Q: The target is an FYR N-terminal domain-containing protein from Spirurina, possibly just one domain of it: MAHAEFREIETNRKRKKADSSLDDFDELDASSSKRYREELLKQTTDLQYQLHKLEKEKERAVKIQSDLIKKYRAIVTALSGLQIKMKGEDLVQVESIFEPGQFFVFKVENWGKSISLLETDYAAKWSSQIEEYLGGRNSTPAFLAAVTLALDEKSQSASSVHSFNFSD

The starting design is an 84-residue minibinder: SPEEERIAERLLALLKRALAERDGALAAKFANAKARVGRDFRPGGPPLPSLKVEVDGLSNAEVRQAKRIWRESVDTPNELVIIQ

Predicted structure:
Amino acid sequence: MAHAEFREIETNRKRKKADSSLDDFDELDASSSKRYREELLKQTTDLQYQLHKLEKEKERAVKIQSDLIKKYRAIVTALSGLQIKMKGEDLVQVESIFEPGQFFVFKVENWGKSISLLETDYAAKWSSQIEEYLGGRNSTPAFLAAVTLALDEKSQSASSVHSFNFSD
Amino acid sequence: SPEEERIAERLLALLKRALAERDGALAAKFANAKARVGRDFRPGGPPLPSLKVEVDGLSNAEVRQAKRIWRESVDTPNELVIIQ
Repeated sequence: MAHAEFREIETNRKRKKADSSLDDFDELDASSSKRYREELLKQTTDLQYQLHKLEKEKERAVKIQSDLIKKYRAIVTALSGLQIKMKGEDLVQVESIFEPGQFFVFKVENWGKSISLLETDYAAKWSSQIEEYLGGRNSTPAFLAAVTLALDEKSQSASSVHSFNFSD
Repeated sequence: SPEEERIAERLLALLKRALAERDGALAAKFANAKARVGRDFRPGGPPLPSLKVEVDGLSNAEVRQAKRIWRESVDTPNELVIIQ
């Protein structure tokens, strides 16, 4: 008897609550779902706008950095006659503008505090300068300067031989 | 020289073995590597011996890992230099 009355009351409350909850739930659920979708759309739109702004800021920063690096490299080449290219974390190729296509390979560690010249076929051509300036003077800059002077002298001598303005 | 070529081949074989034992994926990238022995000239000190290994397609992290495995696994005064 208590079960039947409980079931009947429960069924009536479930049906009445279901009818009221279904009506209120439909309005509240539809209204809440619409508000969630609108809030998500607004949040998505705001995030997309922020992403677009950040992308434009990043593009501008990257271009500024790229332009500065290009300028720096051009100035270093003009002042030293050397084109310097990074190859990985610790290898550096150094090419003289006076002898294109040939390059030294240096291993540079600790931000330049540890420098060594790799023995390549090109480096082997410079054994006297290696002995005198790396070995004797303990100076990578003096070595590169001696190479630059030797190559510049060779270039000017070759140019002087061809200075007569004859067609070859 | 022929002697340097033999030393380079032996050292490269030791590198490949050490890599295969400790990092097989990295070892695969060295399958067609070429190697030379030589010296690294430094200001104010004697030249240092090195094994120069030509290999492509390594990240900086993979280069560091190969050097670590070399240092830990191969008993040689030659330093490993990876050229890409």

Where do they meet?

A: The site spans target strands carrying Leu91, Lys107, Leu117 and Leu118, a helical patch with Ile130 and Leu134, and loops bearing the acidic Glu89, Asp90 and Glu119. Every structure and outcome here is predicted, and none is measured. Each step makes one or more swaps in the binder and is compared with the running best.

Q: What does Arg64Leu/Lys67Arg do?

A: It ranks lower, so the starting design stays. In the binder's third helix, Arg64 forms a salt bridge with target Glu89, whereas leucine finds no lasting partner. Arg67 keeps lysine's bridge to target Asp90. The lost charge pair is the likelier cause, though the swaps come together.

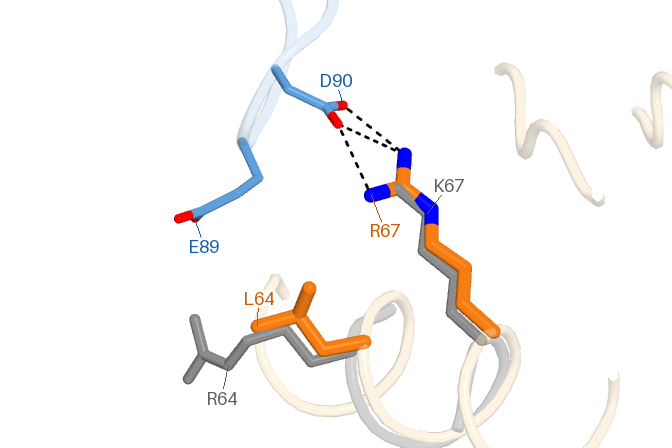
Arg64Leu/Lys67Arg beside target Glu89 and Asp90, with old side chains gray, new ones orange and target residues blue. Only one of the repeated predictions is pictured each time, with dashes for its possible hydrogen bonds; the text goes by what most predictions agree on, which may be fewer bonds.

Q: What about Asp40Asn/Gln65Glu?

A: The modelled interaction gets stronger, and both swaps carry forward. Position 40, in the binder's first strand, rests against target Leu118 either way, while position 65 in the third helix has no steady contact. Binder Phe41 gains contact with target Leu117, and binder Arg42 loses its packing against target Ser116. Removing a negative charge near an acidic site may help, but neither swap is isolated.

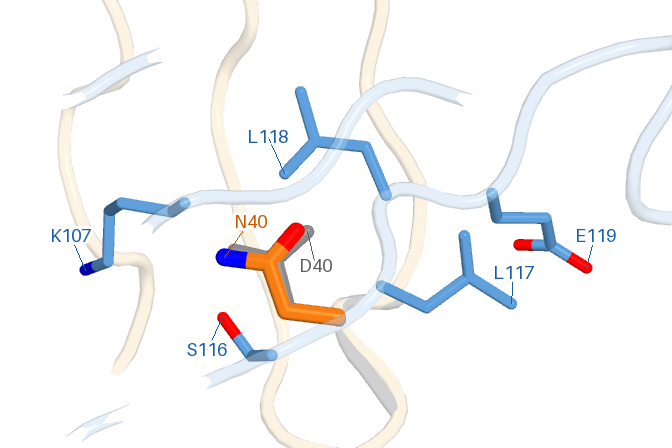
Asp40Asn with target Lys107 and Ser116 through Glu119.

Q: And Asn60Asp/Glu62Asp?

A: That pair is predicted to destabilize the complex and is dropped. Both sit in the binder's third helix. Asp60 still lies against target Glu89, but now brings a like charge, which suggests repulsion. Position 62 has no lasting contact before or after. Packing against target Leu118 and Leu91 also goes.

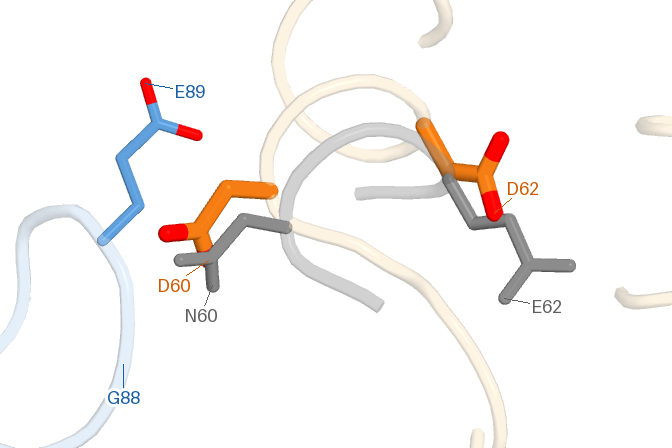
Asn60Asp/Glu62Asp with target Gly88 and Glu89.

Q: How does Phe41Ile/Asn60Arg fare?

A: It ranks far lower. Binder Ile41 keeps the backbone hydrogen bond to target Leu117 but loses the ring's packing against it. Binder Arg60 only grazes target Gly88 and Glu89, forming no salt bridge despite its charge. Elsewhere, binder Arg39 loses a hydrogen bond to target Glu119, while binder Pro43 gains contact with target Leu134. This step alone cannot divide the blame.

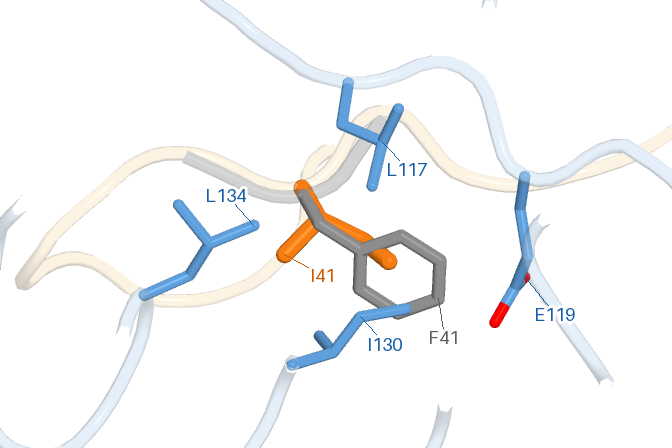
Phe41Ile among target Leu117, Glu119, Ile130 and Leu134.

Q: What happens with Arg64Gln?

A: The modelled interaction gets weaker. Glutamine hydrogen-bonds to target Glu89, but arginine's salt bridge and packing are gone, as is binder Asn60's contact with that glutamate. A neutral hydrogen bond seems a poor substitute for a long, positive side chain here.

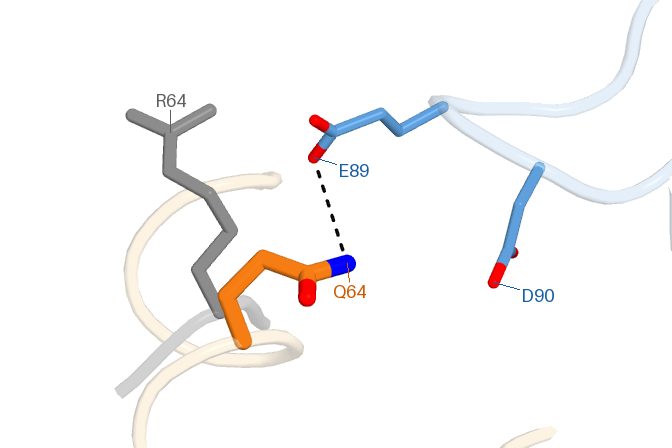
Arg64Gln beside target Glu89 and Asp90.

Q: And Phe41Ile by itself?

A: It ranks lower. Isoleucine retains the backbone bond to target Leu117 and still touches target Glu119 and Ile130, but again loses the packing against Leu117. The smaller, branched side chain probably covers this patch less well than a flat aromatic ring.

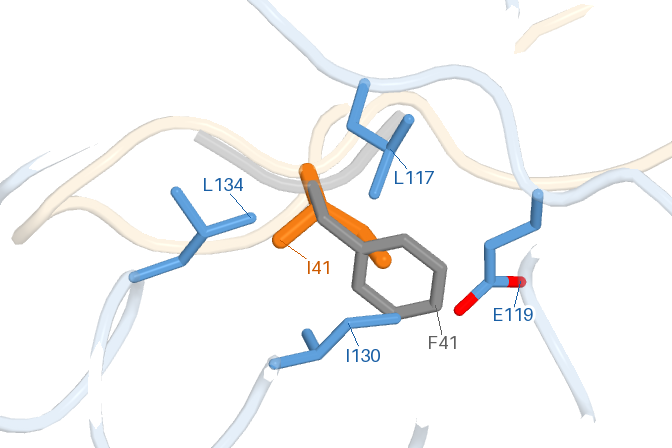
Phe41Ile alone, with target Leu117, Glu119, Ile130 and Leu134.

Q: What does Glu79Arg change?

A: The ranking is essentially unchanged, so the running best keeps Glu79. In the binder's third strand, that glutamate bridges to target Lys107 but also sits near the negative target Glu109. Arginine makes no steady contact. Losing an attraction and a repulsion together may roughly cancel out.

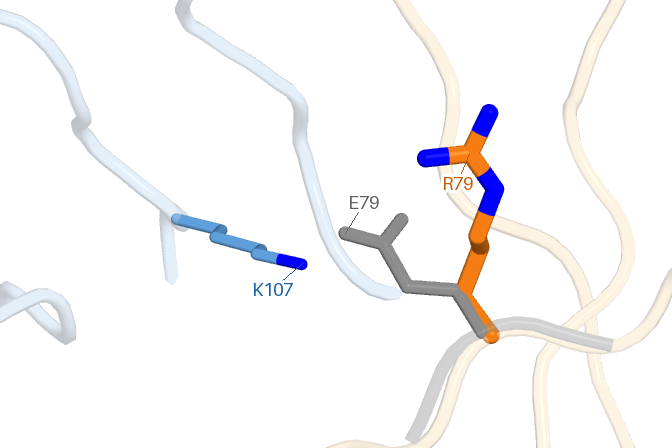
Glu79Arg with target Lys107.

Q: How about Arg36Asn/Pro43Tyr?

A: This ranks far lower. Beforehand, Arg36 in the binder's first strand bridges to target Asp121, and Pro43 in the following loop leans on target Asn138. The variant cannot be placed reliably, so its contacts are unknown. A bulky tyrosine might disturb a loop shaped by proline, but either swap could be responsible.

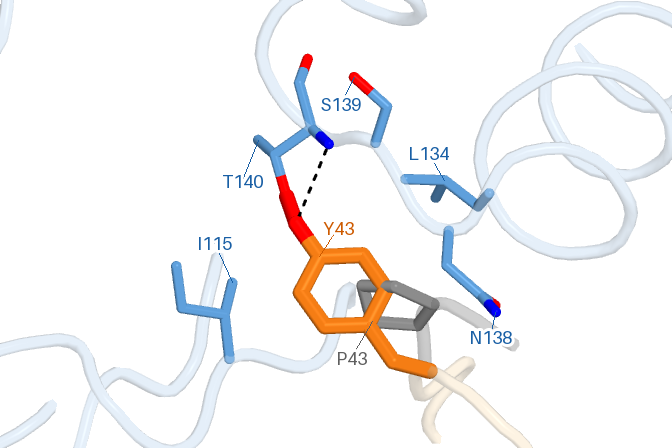
Pro43Tyr with target Ile115, Leu134, Asn138, Ser139 and Thr140.

Q: What comes of Pro2Ser?

A: It is predicted to stabilize the complex and joins the running best. Neither residue, in the binder's first helix, has a steady target contact, so local contacts don't explain the gain. Elsewhere, binder Pro43 meets target Leu134, binder Asn60 hydrogen-bonds to the backbone of target Glu89, and binder Val63 settles against that glutamate. Binder Arg36 loses its bridge to target Asp121, and binder Asn40 its packing against target Leu118.

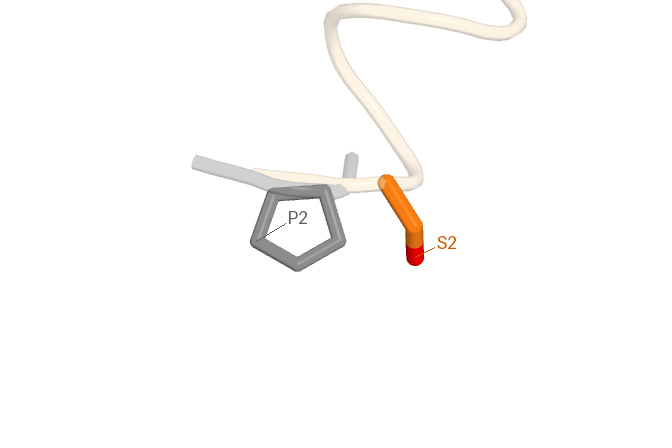
Pro2Ser, with no target residue near enough to draw.

Q: What does Asn60Asp do on its own?

A: The modelled interaction gets much weaker. Binder Asn60's hydrogen bond and packing with target Glu89 vanish, and the binder shifts, losing contacts with target Leu117, Glu119 and Leu134. Aspartate lacks asparagine's side-chain hydrogen-bond donor and adds a negative charge, either of which could unsettle it beside this acidic loop.

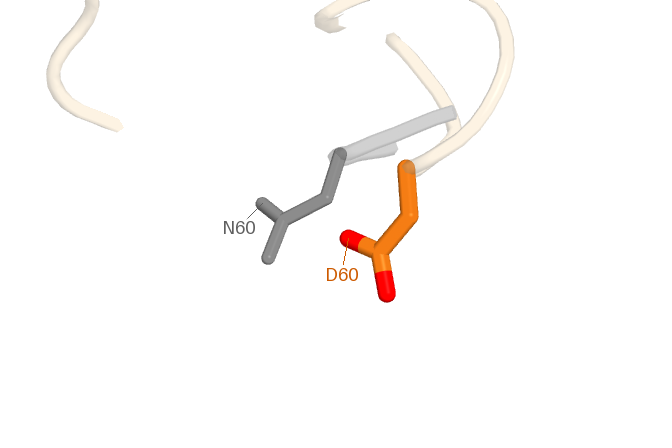
Asn60Asp, with the earlier binder laid onto the new pose and no target residue near enough to draw.

Q: And Arg42Tyr/Arg64Asp?

A: The pair falls far down the ranking. In the binder's loop, Tyr42 lies against target Ser116, which arginine only brushed. Binder Asp64, however, turns the salt bridge with target Glu89 into a meeting of like charges. Binder Asn60 loses its hydrogen bond there, Val63 its packing, and Lys67 a bridge to target Glu109. The charge reversal is a plausible cause, consistent with Arg64Gln, though it isn't isolated.

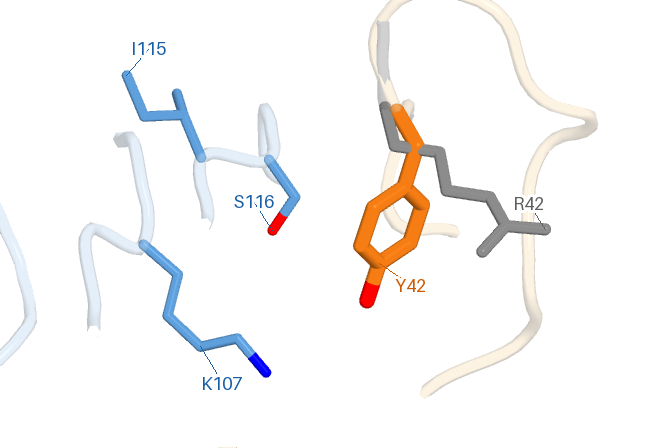
Arg42Tyr with target Lys107, Ile115 and Ser116.

Q: How does Arg39Tyr/Gly44Leu turn out?

A: It is predicted to destabilize the complex greatly. In the binder's first strand, Tyr39 keeps the backbone hydrogen bonding with target Glu119 but gives up arginine's salt bridge and packing. In the loop, binder Gly44 bonds through its backbone to target Leu134 and Asn138, whereas leucine merely skims Asn138. Either loss could matter, and regained contacts with target Asp121 and Leu118 don't compensate.

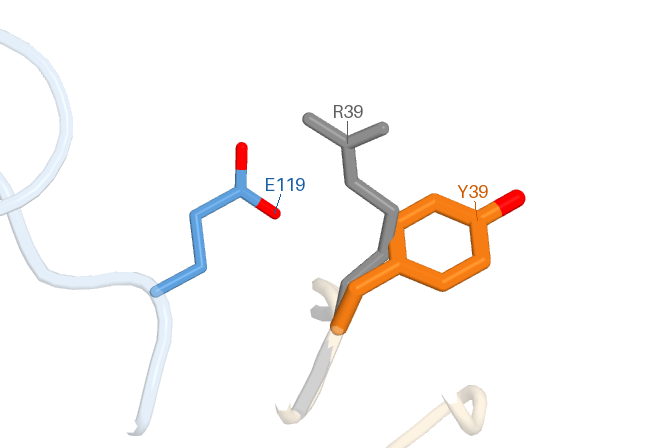
Arg39Tyr beside target Glu119.

Q: What about Phe41Leu?

A: It ranks far lower. Binder Phe41 pairs its backbone with target Leu117 and nestles among target Leu117, Glu119 and Ile130, while the leucine variant has no trustworthy placement. Taken with isoleucine's result, this suggests that the ring's size and shape matter beyond simple hydrophobicity.

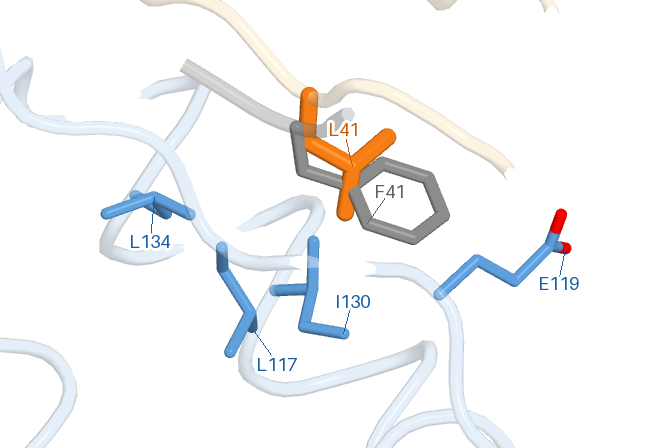
Phe41Leu laid onto the earlier design's pose, with target Leu117, Glu119, Ile130 and Leu134.

Q: And Asn40Gln?

A: The ranking drops steeply. Binder Asn40 makes only glancing contact with target Lys107 and Ser116 through Leu118, and with glutamine the binder's position becomes uncertain. Such light contacts don't explain so large a loss. Perhaps the longer side chain fits poorly beside the paired strands.

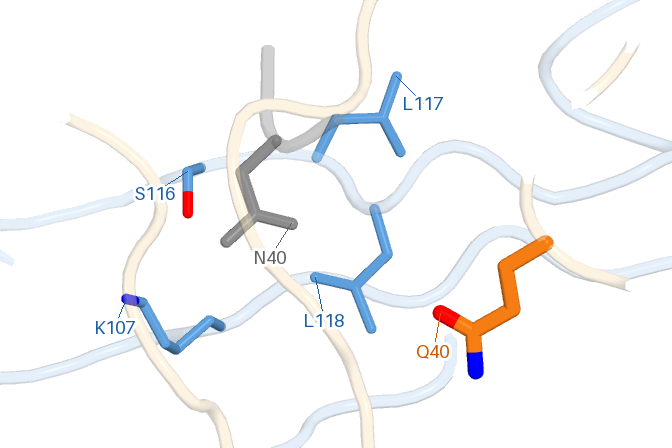
Asn40Gln laid onto the earlier design's pose, with target Lys107 and Ser116 through Leu118.

Q: What does Gly44Leu do alone?

A: It leaves the modelled interaction much weaker. The binder loop again loses its backbone bonds to target Leu134 and Asn138, and contacts with target Glu89 and Glu119 suffer too. Glycine can adopt backbone angles and fit spaces that leucine cannot, which probably lets this loop approach closely. This swap suffices for a large loss, leaving the separate cost of Arg39Tyr unknown.

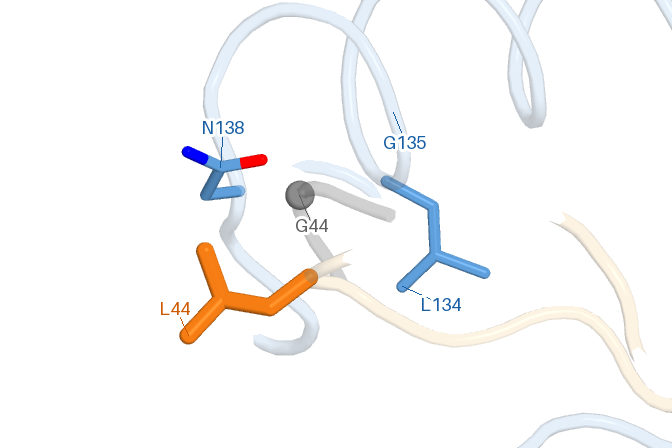
Gly44Leu with target Leu134, Gly135 and Asn138.

Q: How about Lys52Arg?

A: It ranks higher and becomes the running best. In the binder's second strand, arginine keeps lysine's hydrogen bond to the backbone of target Glu119 and adds packing against target Leu118. Binder Asn40 also returns to that leucine, though binder Arg39 loses a hydrogen bond to Glu119. Arginine's broad, flat end may let it cover the leucine while still donating its bond.

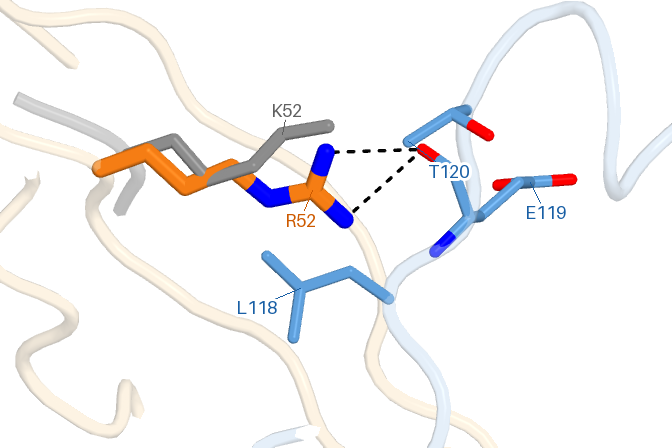
Lys52Arg with target Leu118, Glu119 and Thr120.

Q: What does Asn60Asp do in this background?

A: The prediction is a strongly destabilized complex. Binder Asp60 stays against target Glu89, but a like-charge pairing replaces the hydrogen bond to its backbone. Binder Gln84 also loses its hold on target Gly88 and Glu89. Every step with aspartate here ranks lower, suggesting that this loop disfavors a close negative charge.

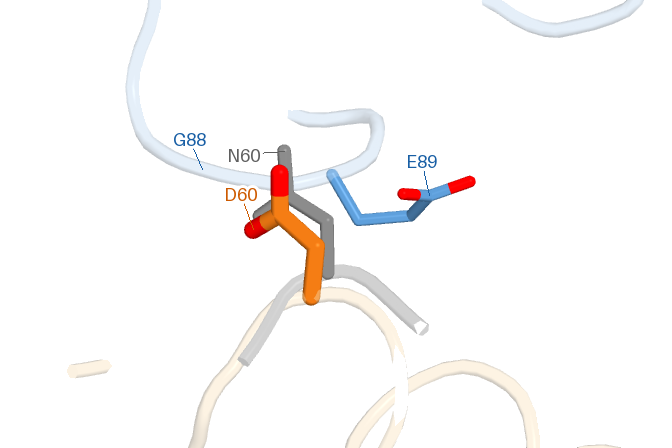
Asn60Asp beside target Gly88 and Glu89.

Q: Which design is best overall?

A: The one carrying Pro2Ser/Asp40Asn/Lys52Arg/Gln65Glu, which ranks far higher than the start and has a confidently predicted interface: SSEEERIAERLLALLKRALAERDGALAAKFANAKARVGRNFRPGGPPLPSLRVEVDGLSNAEVREAKRIWRESVDTPNELVIIQ

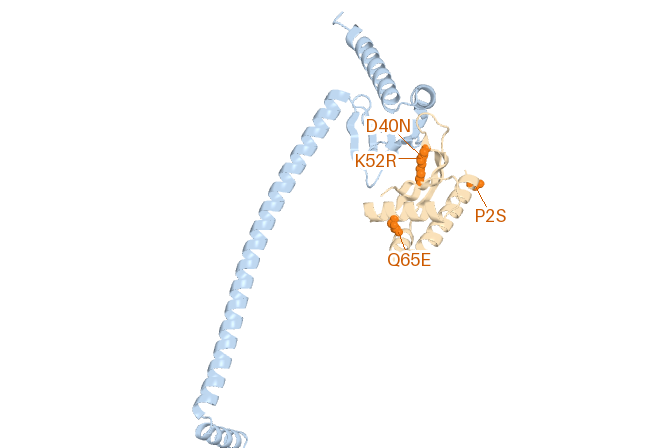
The whole final complex, with the target pale blue, the binder pale orange and side chains that differ from the start as orange spheres.

Q: What does this target want from a binder?

A: The predictions favor a binder strand that pairs its backbone with target Leu117 and Glu119, with Arg39 supplying a salt bridge to Glu119 and aromatic Phe41 covering target Leu117 and Ile130. In the loop that follows, they favor Pro43 and especially the tiny Gly44 against target Leu134 and Asn138. Beside target Leu118, they prefer asparagine to glutamine at binder position 40, and arginine to lysine at 52.

At the target's acidic Glu89 and Asp90, the favored binder offers a neutral hydrogen-bonding Asn60 and positive Arg64 and Lys67. Binder Val63 and Gln84 add contact with Glu89, and Val81 with target Leu91, though none of these is varied. Binder Glu79's salt bridge appears dispensable.

The predictions argue against acidic residues at binder positions 60 or 64, removing the charge at 64, leucine or isoleucine at 41, and bulk at 44. They also favor checking even conservative swaps, since a similar side chain can change the modelled interaction considerably.